The target was a DUF971 domain-containing protein from Burkholderiales.

Target sequence: MIEELLIDQQREVLTLRLEDGRRIDLPDAMLRASCKCAFCESGRRKGEPPLVAEGTHIVGWESMGAAIHLKFSDGHARGIYPYPYLLTLAEAQATELPTAP

Starting nanobody, numbered sequentially like the target: EVQLVESGGGLVQAGESLRLSCAASGSISNANELGWYRQPPGKQREGVAAILPNDILLYAESVKGRFAISKANAKNTVYLQMNSLRPEDTAVYYCKVRIRTTPYWGQGTQVTVSS

Modelled complex:
Amino acid sequence: MIEELLIDQQREVLTLRLEDGRRIDLPDAMLRASCKCAFCESGRRKGEPPLVAEGTHIVGWESMGAAIHLKFSDGHARGIYPYPYLLTLAEAQATELPTAP
Amino acid sequence: EVQLVESGGGLVQAGESLRLSCAASGSISNANELGWYRQPPGKQREGVAAILPNDILLYAESVKGRFAISKANAKNTVYLQMNSLRPEDTAVYYCKVRIRTTPYWGQGTQVTVSS
């Protein structure tokens, strides 16, 4: 489970600390590309996934109960990320990039 | 209506510590966010730390390792322990408690860190 979130604006990542001690960095651009709001999902159904501008990063956040609302530098503020979804993204990232601290 | 009263601010030298307290007039056990925000001179208010549902902690990277957020539900109080203070931590610090969809804010407490 997630124990801690770290908004790292300088490295442009969201860092998750998991209960098993792992620290996983989710790039902000990847989070933006993974947005599941109705607008982004509609685009995916049409073959037009979100275009993620270079340098896209988190500029704000707010809790939405069992999810976190992330606001991005490209003006997109519709992204709601349930904590289980963040964990899914983190596990996929850890499998592909076993790594370094 | 929840009223929030911050305390613990003041003038300190770089490297010193302060502990901020935020006393709420009602229960904080059902809050969606218990947080601290700050507004540096001439800048927009920014998030510092928060306790989210299921006690997930959130920190801005600039304070991670130096600041610690905590709470005491029995006292309806949120805390921010600030260690290794730097001049760039100078700001008005605001407590925030969000109940359901409604945010409540304190009036702020000044923290000034001199070199």

All structures and changes in binding were computed rather than measured.

## Candidate 1: L58S

According to the model, L58S likely diminished binding sharply. In the starting design, which remained the template, CDR2 residue L58 rested against the target's L5, I7 and W61. Serine gave no reliable pose, probably because a small polar side chain could not cover this hydrophobic patch.

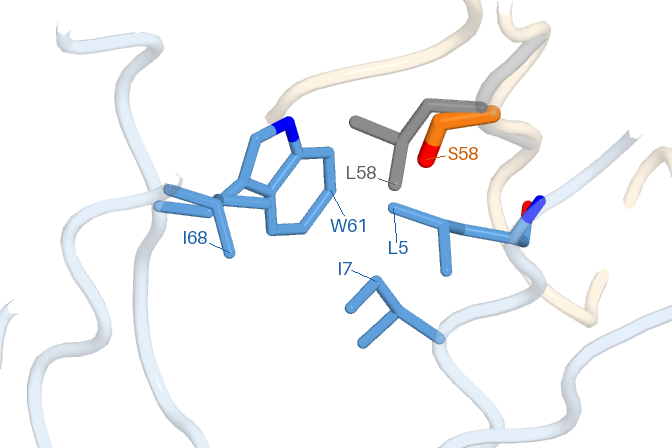
L58S laid onto the template's pose, with the old side chain gray, the new one orange, and target L5, I7, W61 and I68 blue. Dashes in these pictures mark polar contacts in a single prediction; the discussion ignores those that don't recur across predictions.

## Candidate 2: L57M

Introducing L57M brought no real shift in predicted binding, and the template stood. Both leucine and methionine formed backbone-to-backbone hydrogen bonds with target strand residues E3 and L5. Such pairing depends little on the side chain, which may explain the tolerance.

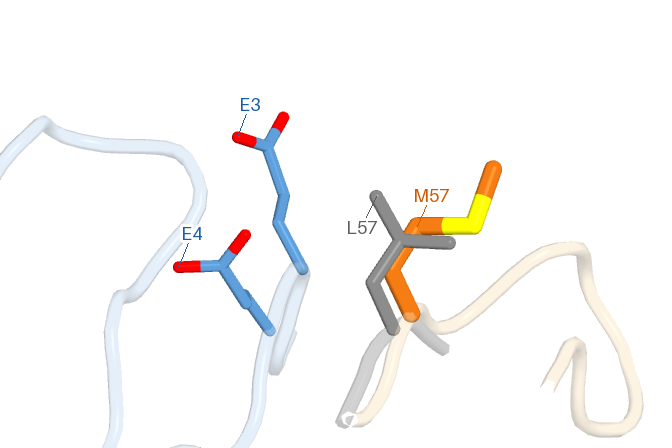
L57M beside target E3 and E4.

## Candidate 3: D55T

The D55T variant showed essentially unchanged predicted binding and was set aside. Aspartate and threonine alike only grazed target E3, so this CDR2 position seemed peripheral.

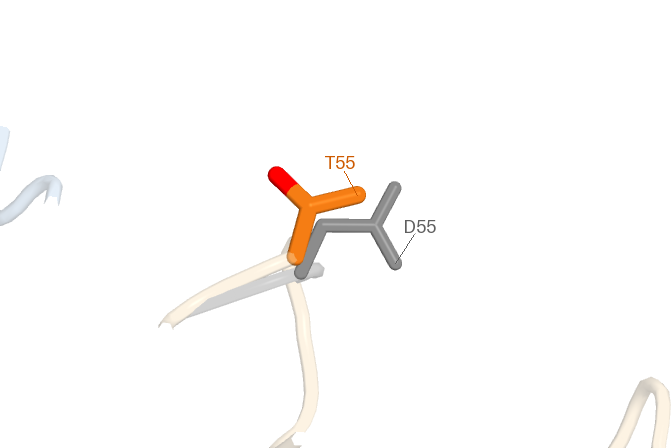
D55T, with no target residue close enough to be drawn.

## Candidate 4: N32G

Checked in silico, N32G looked like a wash and was not kept. This CDR1 residue hydrogen-bonded to target S63 through its backbone, which glycine could do equally well.

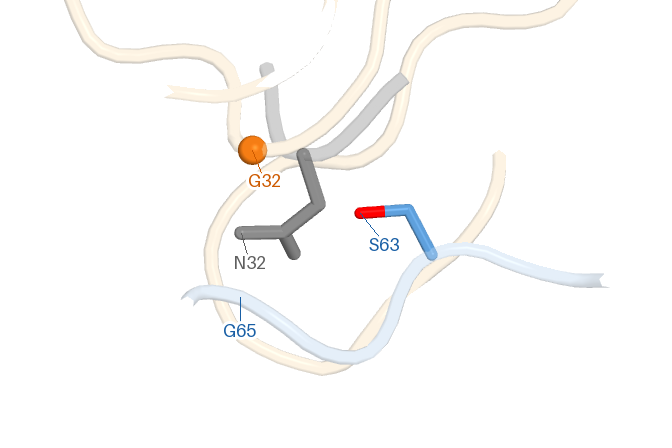
N32G near target S63 and G65.

## Candidate 5: I56Q, L58Y, R98Q

In a word, the prediction for I56Q, L58Y and R98Q together was worse, and by a wide margin. The template's I56 lay against target I2, L5 and Y83, while R98 in CDR3 formed a salt bridge with target E62. The rejected candidate, which could not be placed reliably, altered both hydrophobic contacts and removed that charge, so no single mutation could be blamed.

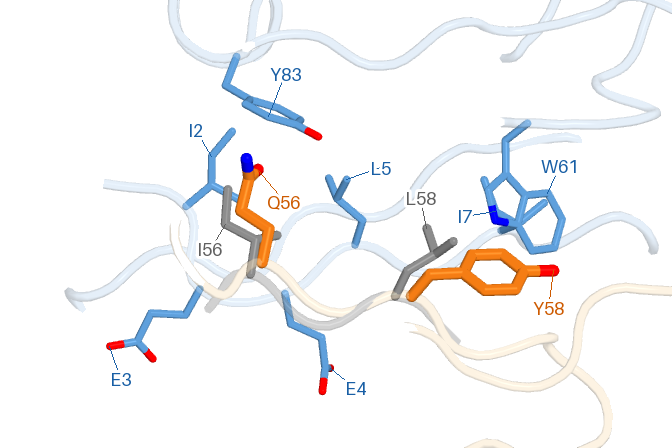
L58Y and I56Q laid onto the template's pose, near target I2, L5, I7, W61 and Y83.

## Candidate 6: L52I, I56P, L58F

The model indicated that L52I, I56P and L58F together likely weakened binding greatly. With no dependable pose, the set was dropped. The template's L52 touched target Y83, as I56 did. Proline could have distorted CDR2 and phenylalanine could have crowded the patch around target W61, but these effects were not separated.

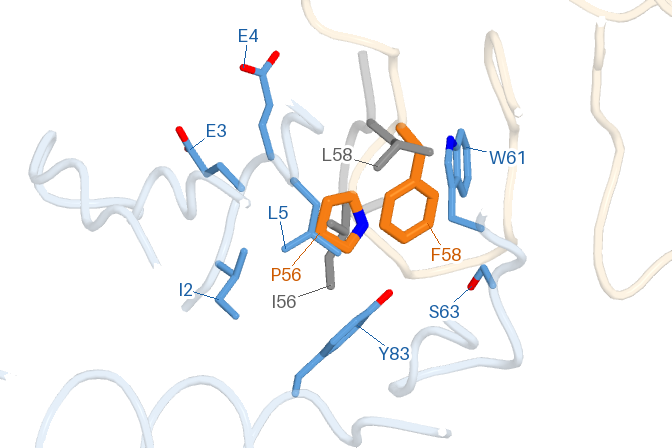
L58F and I56P near target I2, L5, W61 and Y83.

## Candidate 7: P53E, L58E, Y59R

Introducing P53E, L58E and Y59R produced a decline in predicted binding, and the template stayed. Its P53 sat against target G65, while Y59 touched target E4 and paired with the backbone of L5 and I7. The candidate's pose was uncertain. Burying a charge at position 58 was one plausible cost among the three mutations.

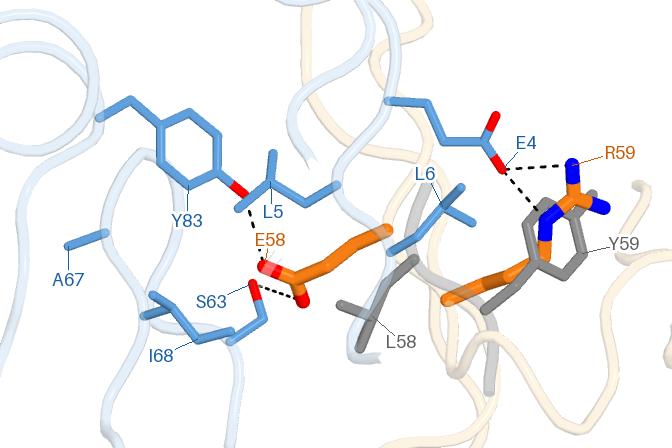
L58E and Y59R near target E4, L5, L6 and I68.

## Candidate 8: L58G

The L58G variant showed greatly reduced predicted binding and was discarded. Glycine left no side chain to meet target L5, I7 and W61, and no trustworthy pose emerged. As with serine, lost hydrophobic bulk was the likely cause.

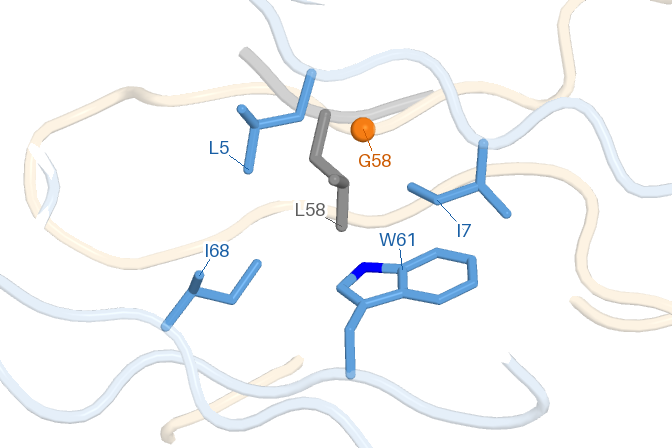
L58G near target L5, I7, W61 and I68.

## Candidate 9: L52F, L57I, L58Q

In silico, the combination of L52F, L57I and L58Q looked like a major downgrade and was rejected. It enlarged a side chain beside target Y83, changed a strand-pairing residue and offered a polar amide to the hydrophobic patch. Without a reliable pose, the cause remained open, though earlier results made L58Q a suspect.

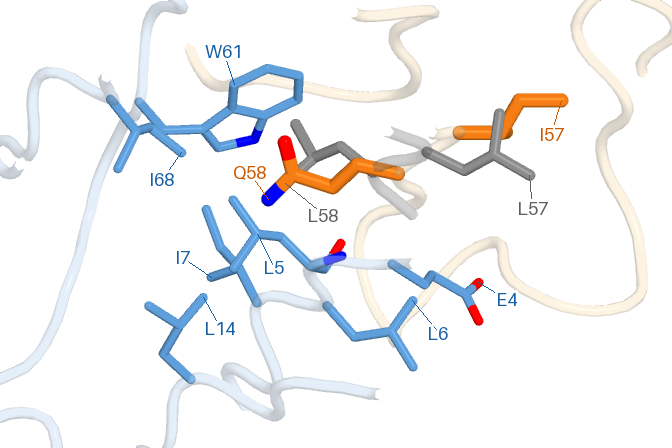
L58Q and L57I near target E4, L5, I7 and W61.

## Candidate 10: L58I

Summed up in a word, L58I was predicted to be neutral, so leucine stayed. Isoleucine kept contact with target L5 and W61 but not I7. Elsewhere, binder K64 settled against target E4 and approached the like-charged R17. An aliphatic side chain of leucine's size apparently sufficed.

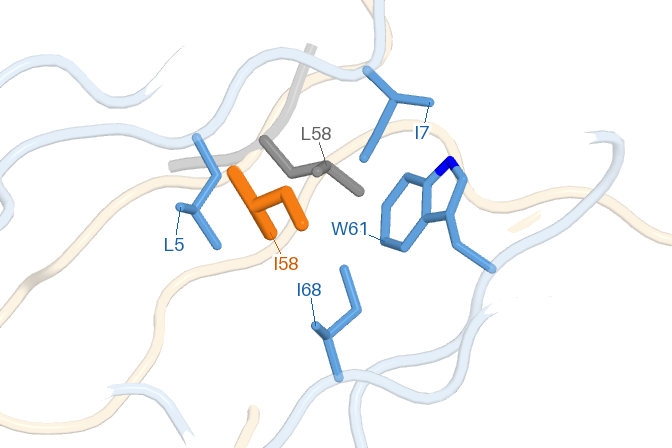
L58I near target L5, I7, W61 and I68.

## Candidate 11: L58F

By the model's account, L58F alone likely diminished binding severely, and it was not adopted. Leucine's fit against target L5, I7 and W61 gave way to an uncertain pose. Hydrophobicity was evidently not enough: the rigid ring was probably too large or the wrong shape.

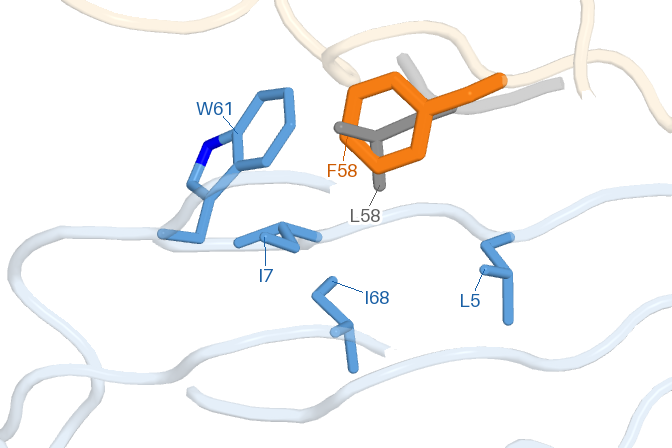
L58F near target L5, I7, W61 and I68.

## Candidate 12: E33Q

Introducing E33Q gave a large improvement in predicted binding, and this candidate became the template. In CDR1, glutamate had simply rested on target S63. Glutamine kept that contact, reached target W61 and hydrogen-bonded to the S63 backbone. An amide can donate a hydrogen bond where a carboxylate cannot, and shedding negative charge near target E62 may also have helped.

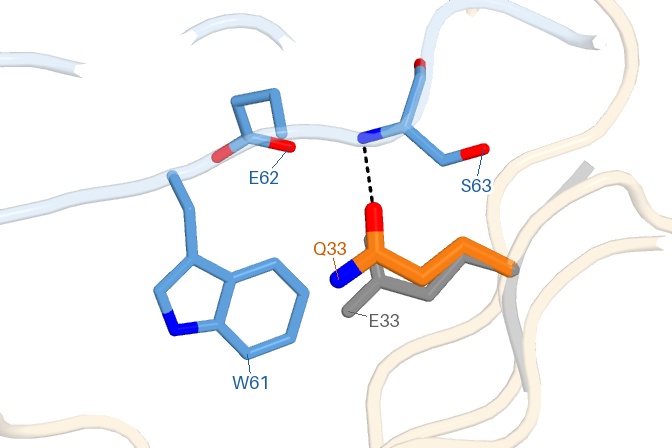
E33Q beside target W61, E62 and S63.

## Candidate 13: R98K

The R98K variant showed improved predicted binding and became the template. Lysine preserved arginine's salt bridge with target E62, lay against that residue and added a hydrogen bond to the target's S63 backbone. Binder N32 also gained hydrogen bonds to target S63 and the G65 backbone. The more compact charged group seemed to allow a closer fit.

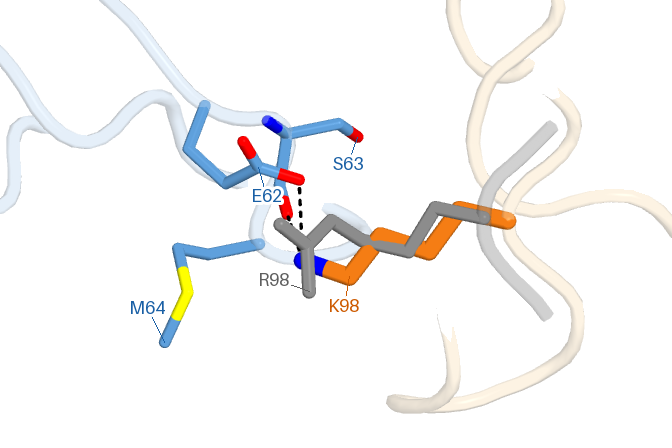
R98K beside target E62, S63 and M64.

## Candidate 14: Y59S

Tested computationally, Y59S looked like an even trade and was not retained. Serine lost tyrosine's contact with target E4 but kept the backbone pairing with L5 and I7. As at position 57, the main chain appeared to matter most.

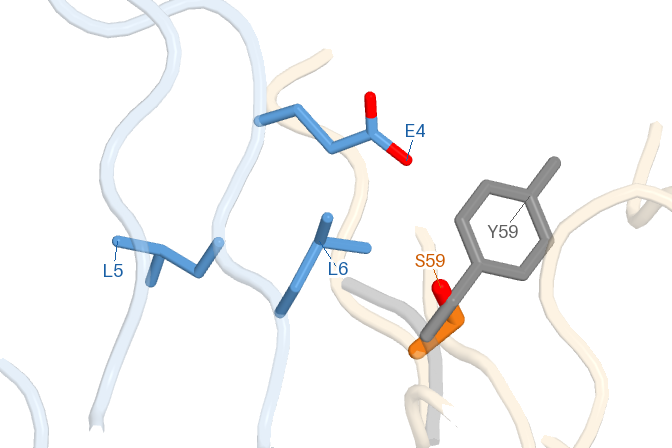
Y59S beside target E4, L5 and L6.

## Candidate 15: Q33W

The short verdict on Q33W was worse, with a steep predicted loss, so glutamine stayed. The amide had hydrogen-bonded to the backbone of target S63, whereas tryptophan yielded no credible pose. Its bulky ring probably could not fit where glutamate and glutamine had.

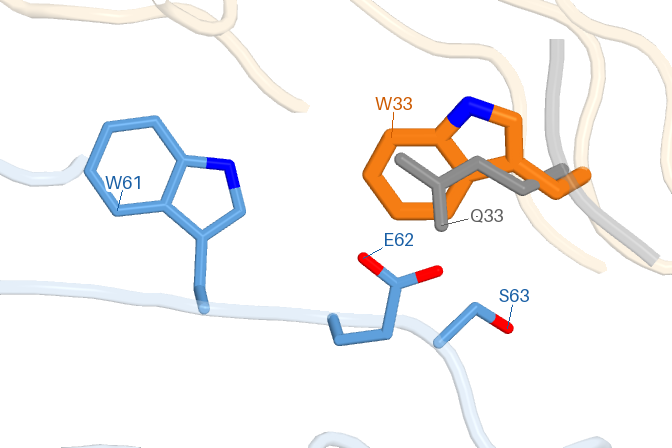
Q33W near target W61, E62 and S63.

## Candidate 16: K98L

From the model's results, K98L likely diminished binding, and lysine was retained. Leucine still touched target E62 but lost the salt bridge and the hydrogen bond to the S63 backbone. Binder N32 also lost its recently gained hydrogen bonds. Nonpolar contact apparently could not replace a charged donor here.

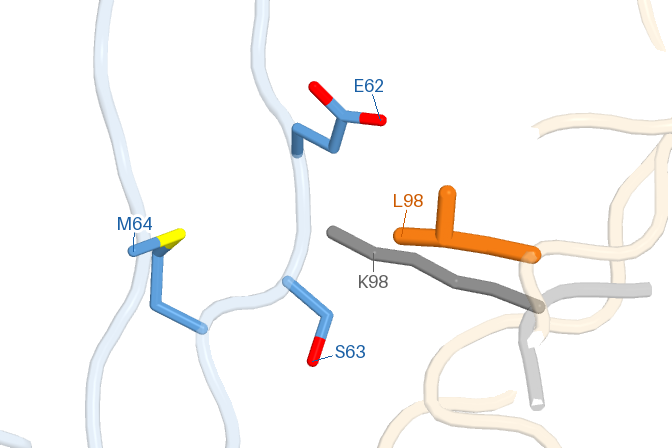
K98L beside target E62, S63 and M64.

## Candidate 17: N32L, P53T, N54Y

Introducing N32L, P53T and N54Y together improved predicted binding, and all three entered the template. L32 kept its backbone bond to target S63 and traded asparagine's other hydrogen bonds for contact with target G65. T53 touched G65, as proline had, and added a hydrogen bond to its backbone. Y54 lay against target A66 and Y83, where asparagine had made no lasting contact.

Broader coverage of the target's loop may have outweighed the losses, which included a salt bridge between binder K96 and target E62. No mutation could be credited individually.

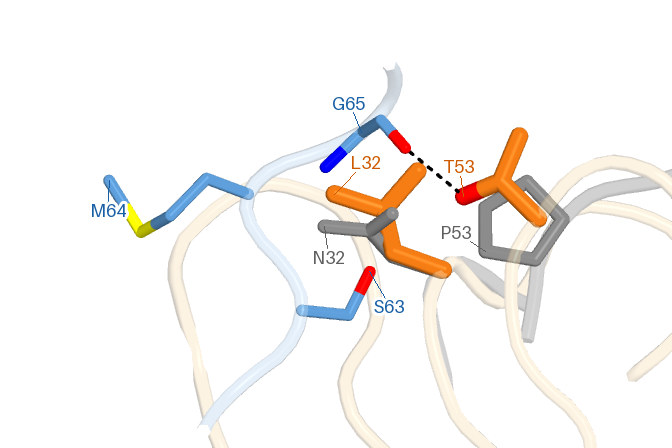
N32L and P53T beside target S63, M64 and G65.

## Candidate 18: L52F, I56V, K98L

The variant combining L52F, I56V and K98L showed much reduced predicted binding, had no dependable pose and was dropped. The template's L52 only brushed target L5, W61, S63, I68 and Y83, and phenylalanine may have overfilled that space. Valine shortened the side chain facing target I2, L5 and Y83. Only K98L, which removed the salt bridge to target E62, had been shown to be unfavorable alone.

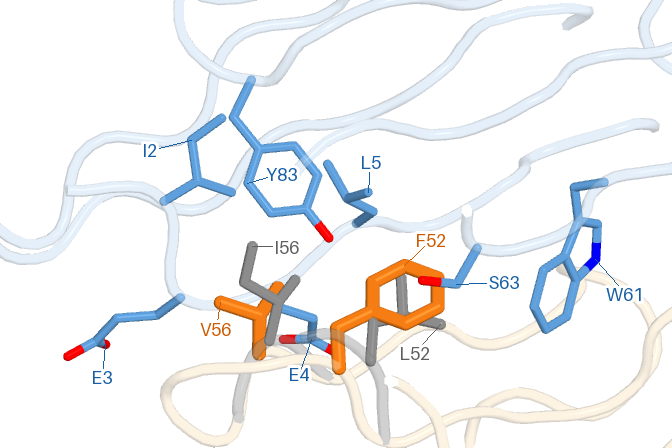
I56V and L52F near target I2, L5, W61, S63 and Y83.

## The resulting design

Candidate 17 was the best overall, carrying N32L, E33Q, P53T, N54Y and R98K. Its interface was modelled with confidence, and its predicted binding was far better than the starting design's.

Final sequence: EVQLVESGGGLVQAGESLRLSCAASGSISNALQLGWYRQPPGKQREGVAAILTYDILLYAESVKGRFAISKANAKNTVYLQMNSLRPEDTAVYYCKVKIRTTPYWGQGTQVTVSS

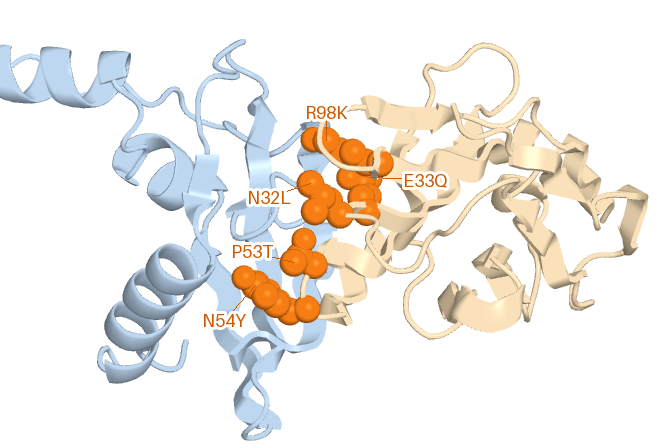
The final complex, with the target pale blue, the binder pale orange and the mutated side chains as orange spheres.

## What the target favored

The predictions favored backbone pairing of binder residues 57, 59 and 61 with the target strand from E3 to I7, with some side-chain freedom at 57 and 59. Position 58 needed leucine or isoleucine against target L5 and W61. Binder I56 covered target I2, L5 and Y83, and K64 formed a salt bridge with target E4, though neither was mutated alone.

Around target W61 to S63, the model preferred slender hydrogen-bond donors: glutamine at 33 and positively charged lysine at 98. L32, T53 and Y54 were favored as a group against target G65, A66 and Y83. The choices to avoid, by these predictions, were tiny or aromatic side chains at 58, and probably polar ones too, along with glutamate or tryptophan at 33 and a nonpolar residue at 98.